The target, a DUF6916 domain-containing protein from Skermanella (possibly one domain of it): MTDASPDLLVTENFTPLIGQQFSIIHPEVPAEFTLRLTSTYDPSKGASHPKFRKPLTLLFRGPAEPLLLEGAYDIQTEGFGPVRLHIVPTQTPDREENGMGYHICIN

The starting binder, a nanobody (VHH): QVQLQESGGGLVQAGGSLRLSCAASGSNSFILEMDWDRQAPGKQRELVATIIVEDYTDYADSVKGRFTISRDNAKNTVYLQMNSLKPEDTAVYYCNAVAIDEDFDQSKYWGQGTQVTVSS

Here is the predicted structure of the unmutated complex.
Amino acid sequence: MTDASPDLLVTENFTPLIGQQFSIIHPEVPAEFTLRLTSTYDPSKGASHPKFRKPLTLLFRGPAEPLLLEGAYDIQTEGFGPVRLHIVPTQTPDREENGMGYHICIN
Amino acid sequence: QVQLQESGGGLVQAGGSLRLSCAASGSNSFILEMDWDRQAPGKQRELVATIIVEDYTDYADSVKGRFTISRDNAKNTVYLQMNSLKPEDTAVYYCNAVAIDEDFDQSKYWGQGTQVTVSS
């Protein structure tokens, strides 16, 4: 398993990947199950409060079903990964219409 | 889109406590961050406390150890517990949120504010 360098897990490396589908390398996850990176939130970019520590959040959409349970998964897309990250299902009121939401926080 | 309503402000003696609430309602937006800011008369608005997804929290140095931010996802509400209040904590307290909507736009929303007055 390859540890991701903290220097590689920064906003500038994820922003070009918005719109890409990430696959999950896990024996119980079908190969067809993908998560599309929909946006990033980096509060240090454009934030007016520079004294605060500010984690990067990645936001994904996956299929409405099945639910990917919270956990650590190896994920990859073209030119990126595999990298092991902790994925959390997000409260998604529009799940049936737009798919299930997930997020990853990178501290 | 997102509507924020603060409550819980009031007048309290120094050394006392208050709990502020900020209830979020409105669109089907995903809320990334909720903050409490405050503004005293004649001063610039300052960030007091922040809570971000996965319960990352941080505080201004002036309130660390006295104030605690928390949330109740079932009620879509964020709280600011303010203990050991001092006259310099007197200000209008604003909640604000950063949210992402279904079109992936990030927007910041502000409440109307709630007055906290700490008498000496």

The site spans target strands carrying R36, T38, S39, Y41, L59, R61, H103 and C105, and loops that include F52 to P55, T90, Q91, P93 and D94. Residues are numbered sequentially along each chain, not by an antibody scheme. All structures and differences in binding are computed, not measured. Each mutant is compared with the parent sequence, the best design up to that point. The starting nanobody has no reliably modelled binding position.

## Mutant 1: E54I

E54I, in CDR2, reduces predicted binding. The change replaces a charged side chain with a branched hydrocarbon, but neither version docks reliably, so contacts cannot explain the loss.

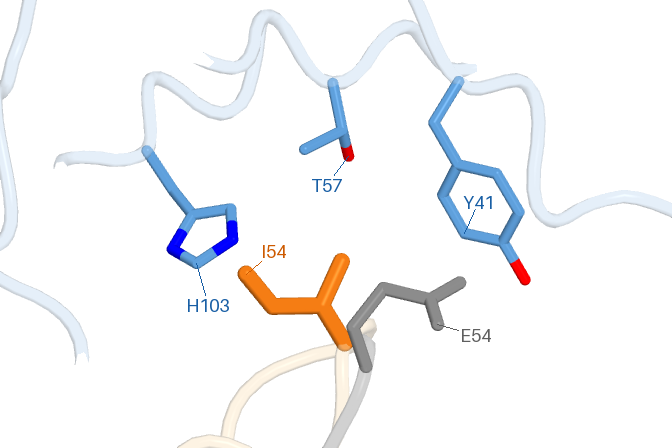
E54I near target Y41, T57 and H103, with the old binder laid onto the new pose (old side chain gray, new orange, target residues blue). Dashes in these pictures mark polar contacts in a single prediction; the discussion ignores those that don't recur across predictions.

## Mutant 2: T50M

With T50M in CDR2, predicted binding is essentially unchanged. A long, flexible methionine in place of the small, polar threonine leaves the nanobody's placement uncertain.

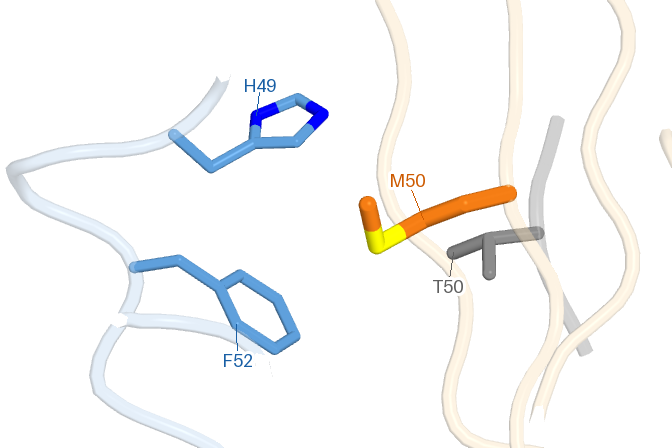
T50M near target H49 and F52.

## Mutant 3: D58T

The CDR2 mutant D58T scores about level with the parent sequence. Removing this negative charge yields no dependable complex.

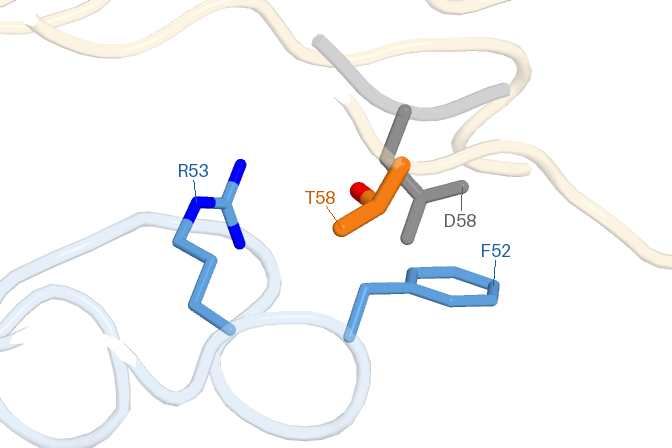
D58T near target F52 and R53.

## Mutant 4: Y56F

Y56F, also in CDR2, makes no appreciable difference to predicted binding. The ring stays, its hydroxyl goes, and the binding position remains unresolved.

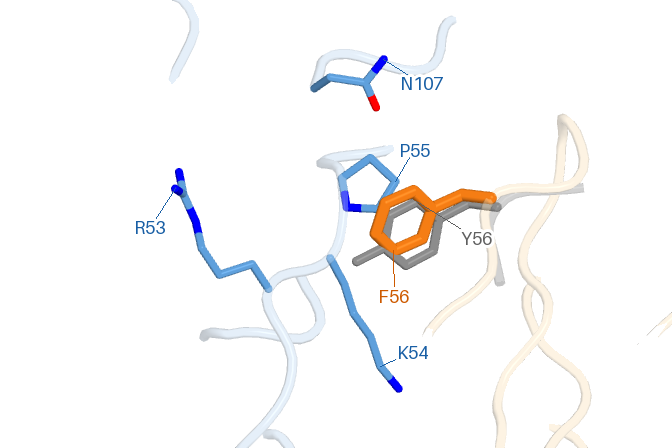
Y56F near target R53, K54, P55 and N107.

## Mutant 5: D58E

D58E leaves predicted binding about the same. Glutamate carries the same charge one carbon farther out, again without a reliable pose. The starting sequence remains the parent.

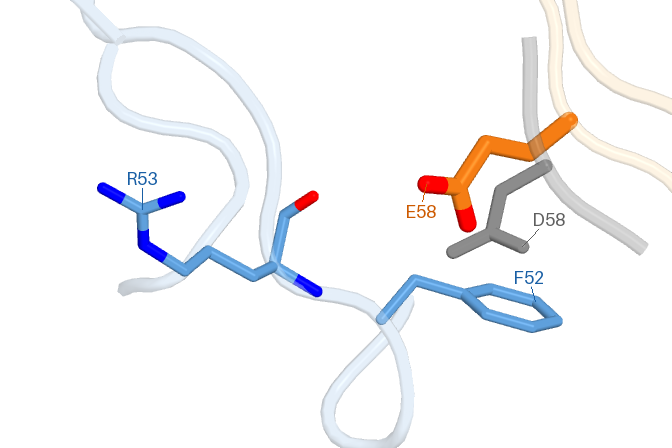
D58E near target F52 and R53.

## Mutant 6: Q106V

Q106V, in CDR3, greatly improves predicted binding. The nanobody now adopts a well-defined pose, with V106 resting against target Y41. A compact, nonpolar side chain probably suits this aromatic ring better than a flexible, polar glutamine. The change is carried forward.

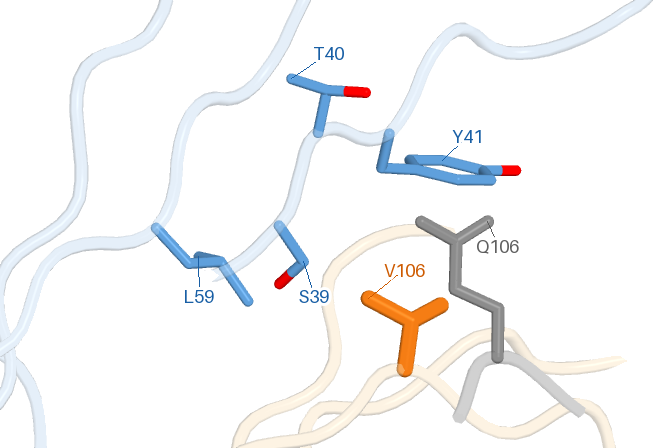
Q106V near target S39, T40, Y41 and L59.

## Mutant 7: L32Y, E102M, V106L

Combining L32Y in CDR1 with E102M and V106L in CDR3 gives a mutant expected to be a far weaker binder. In the parent sequence, L32 and V106 both lie against target Y41, while E102 grazes target D94. The mutant no longer docks reliably. Enlarging both residues beside Y41 may crowd it, although no single change can be blamed.

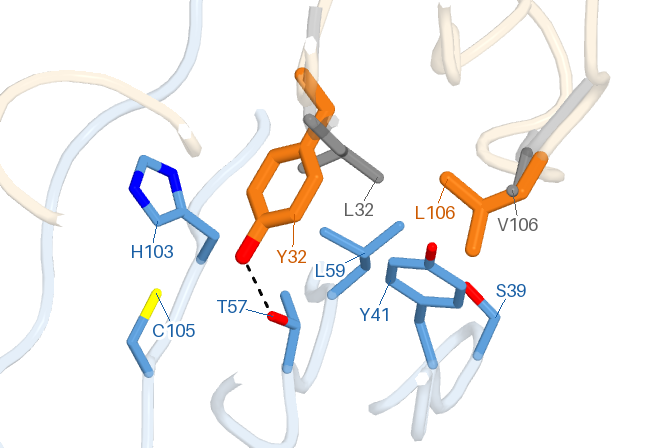
L32Y and V106L near target Y41, L59 and H103.

## Mutant 8: V106T

V106T scores below the parent sequence. Threonine has nearly the shape of valine, with a hydroxyl replacing one methyl, yet it loses the contact with target Y41 and only brushes target L59. This suggests that the position needs nonpolar character as well as a suitable size.

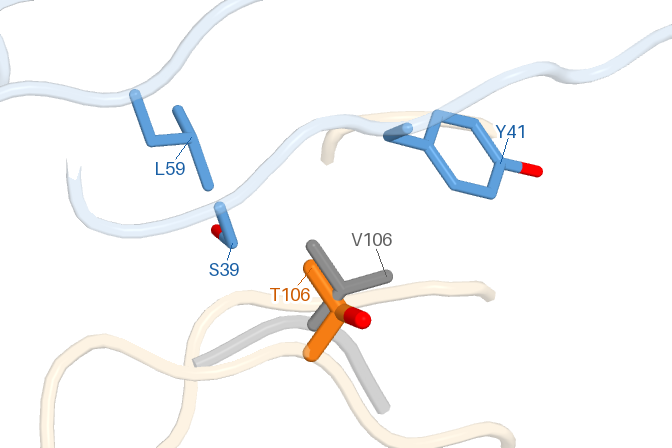
V106T near target S39, Y41 and L59.

## Mutant 9: F104E

For F104E, in CDR3, predicted binding is reduced. The phenylalanine lies against target L59, R61, T90, G101 and Y102. Glutamate instead forms salt bridges with target R36 and R61, touches T38 and makes a backbone hydrogen bond to S39. The pose shifts, bringing binder F30 and L32 onto target L59, and binder V53 onto target H103. These gains apparently fail to offset the lost aromatic packing, so V106 remains the only retained change.

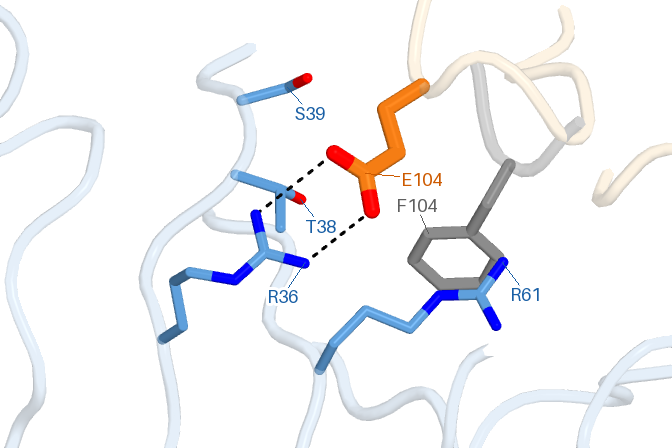
F104E near target R36, T38, S39 and R61, with the old binder laid onto the new pose.

## Mutant 10: I52Y, Y56H, I100L

With I52Y and Y56H in CDR2 and I100L in CDR3, predicted binding is about unchanged. Y52 keeps the contacts with target P43 and P55 and also reaches K54. H56 stays against target P55 and adds a hydrogen bond to N107, while L100, like isoleucine, meets target L59. The added contacts bring no net benefit, though opposing effects could be cancelling.

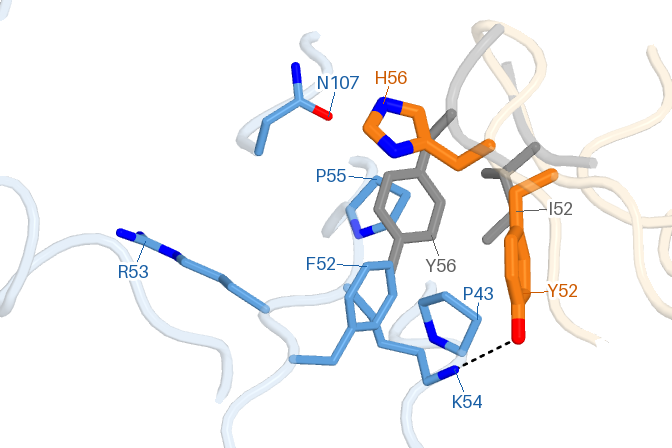
I52Y and Y56H near target P43, K54, P55 and N107.

## Mutant 11: S29F, Y56Q, F104D

Together, S29F in CDR1, Y56Q and F104D improve predicted binding. F29 just reaches target P93, where serine had no steady contact. Q56 trades tyrosine's packing against target P55 for light contact with P55 and N107. D104 gives up the aromatic contacts but sits against target T38 and R61, with a salt bridge to R61 and a backbone hydrogen bond to S39.

The pose shifts: binder F30 gains target Q91, L32 gains target L59 and framework L47 gains target F52, while binder I52 leaves target P43. Because glutamate at 104 made similar polar contacts and lowered predicted binding, a negative charge there is not a sufficient explanation. Aspartate's shorter reach or the other changes may matter. All three enter the parent sequence.

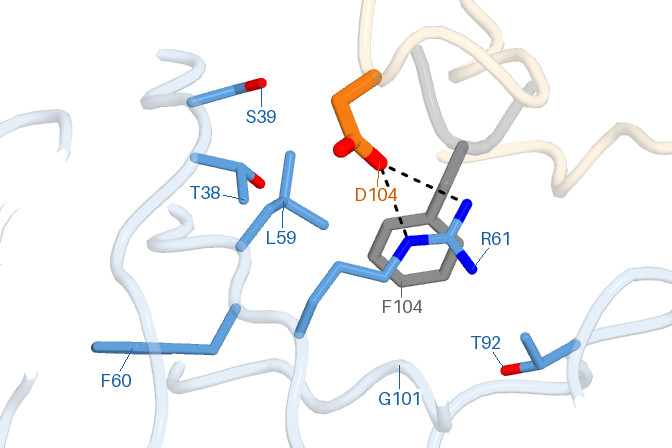
F104D near target T38, S39, L59 and R61.

## Mutant 12: T50V

The T50V mutant is expected to be a weaker binder. Threonine sits against target F52, which the similarly sized valine hardly reaches. Binder F30 exchanges target Q91 for H103, E102 loses target D94, and D104 loses its backbone hydrogen bond to target S39. The hydroxyl may help seat the nanobody in this pose; the earlier T50M, which lacked a reliable pose, does not test this.

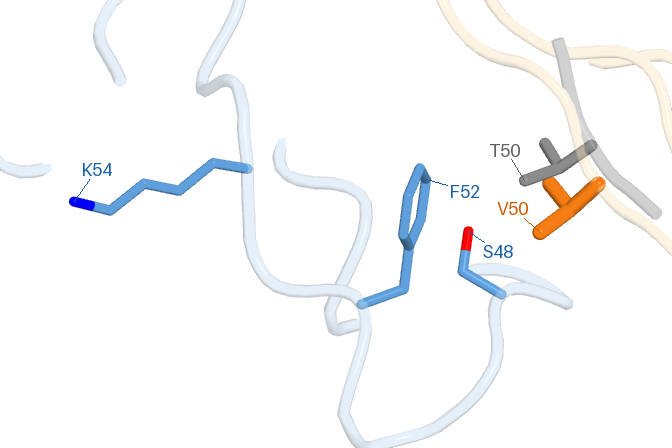
T50V near target S48, F52 and K54.

## Mutant 13: N28R

N28R, in CDR1, lowers predicted binding. Asparagine skims target P93 and D94, whereas arginine makes fuller contact with D94, though without a salt bridge. Meanwhile, binder F30 loses target Q91 and binder E102 loses D94. The long side chain may disturb neighbouring contacts that are worth more than its own.

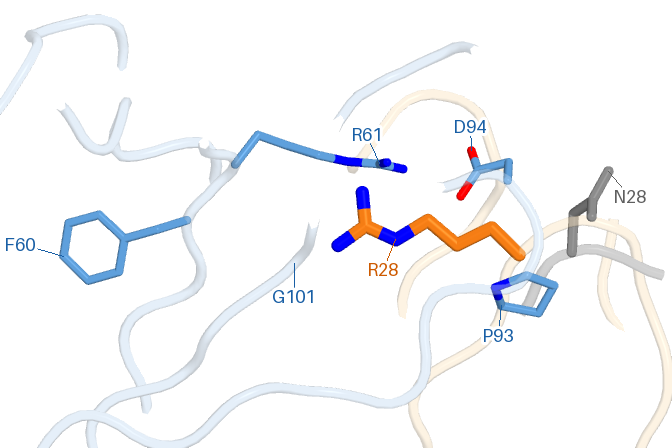
N28R near target R61, P93 and D94.

## Mutant 14: E54N

E54N scores above the parent sequence. Glutamate only grazes target V88, H103 and C105, while asparagine settles against C105. Binder E33 also gains contact with target K54. A short, neutral, polar side chain may fit this largely uncharged patch better. Charge removal alone may not suffice, since E54I reduced predicted binding, albeit without a reliable pose. N54 is retained.

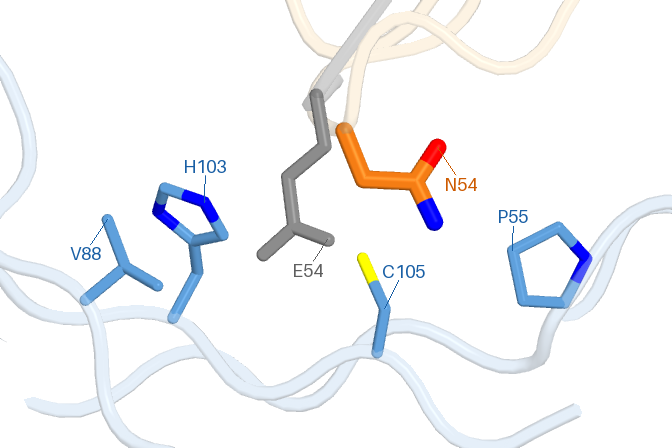
E54N near target V88, H103 and C105.

## Mutant 15: F30I, Q56Y, V106I

When F30I in CDR1 is joined by Q56Y and V106I, predicted binding is reduced. F30 spans target T90, Q91 and H103, but isoleucine reaches only T90. Y56 keeps the hydrogen bond to the backbone of target R53 and adds packing against R53 and P55, and I106 still meets target Y41. Binder D104 switches its salt bridge from target R61 to R36, and E102 loses target D94. Losing the broad ring at 30 is a plausible cause, but is not tested alone.

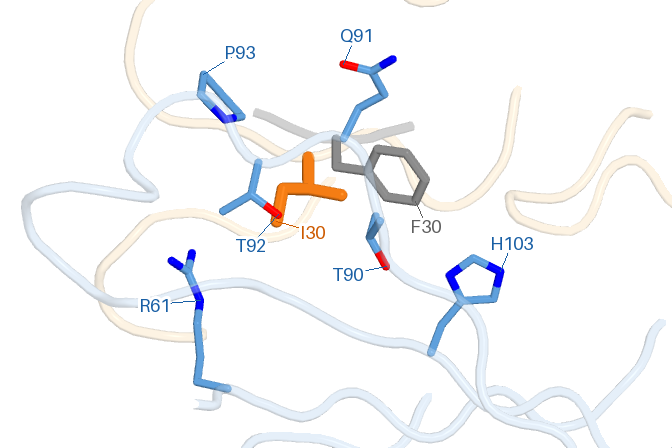
F30I near target T90, Q91 and H103.

## Mutant 16: I52S

I52S yields a mutant expected to be a stronger binder. Both isoleucine and serine lie against target P55, so the contacts do not explain the gain. Bulk appears unnecessary here, consistent with the lack of benefit from the mutant containing Y52. The change is kept.

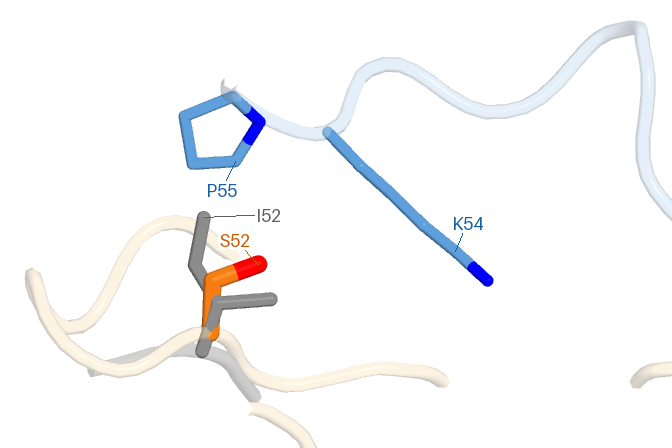
I52S near target K54 and P55.

## The final design

The best design carries S29F, I52S, E54N, Y56Q, F104D and Q106V. It scores far above the starting nanobody, and its interface is predicted with confidence.

Final sequence: QVQLQESGGGLVQAGGSLRLSCAASGSNFFILEMDWDRQAPGKQRELVATISVNDQTDYADSVKGRFTISRDNAKNTVYLQMNSLKPEDTAVYYCNAVAIDEDDDVSKYWGQGTQVTVSS

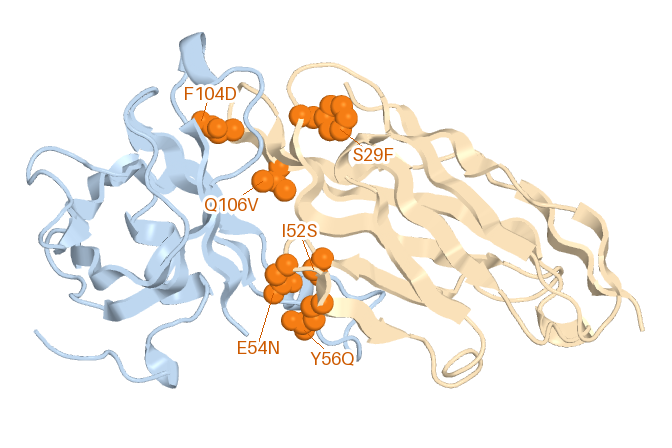
The final complex, with the target pale blue, the binder pale orange and side chains that differ from the start as orange spheres.

## What the predictions favor

The predictions favor a nonpolar cluster around target Y41 and L59, supplied by binder L32, V98, I100 and V106. Position 106 has the clearest preference, with compact valine favored over polar glutamine or threonine. Leucine and isoleucine appear there only in combined mutants, both predicted to be weaker.

Polar contacts surround this cluster. Acidic binder E33 and D35 pair with target K54, and E33 also hydrogen-bonds to target Y41. Binder Q56 and D58 hydrogen-bond to the backbone of target R53, and D104 engages target S39 and R61, although its benefit is never isolated. Binder L47 and D58 lie against target F52, while the F30 ring covers target T90, Q91 and H103, with binder V53 also meeting H103.

In CDR2, the predictions favor small, neutral, polar side chains: T50 by target K54, S52 by target P55 and N54 by target C105. They disfavor valine at 50, arginine at 28, glutamate alone at 104, isoleucine at 54 (tested only without a reliable pose) and possibly extra bulk beside target Y41. New contacts, even salt bridges, do not ensure better predicted binding when existing packing is lost.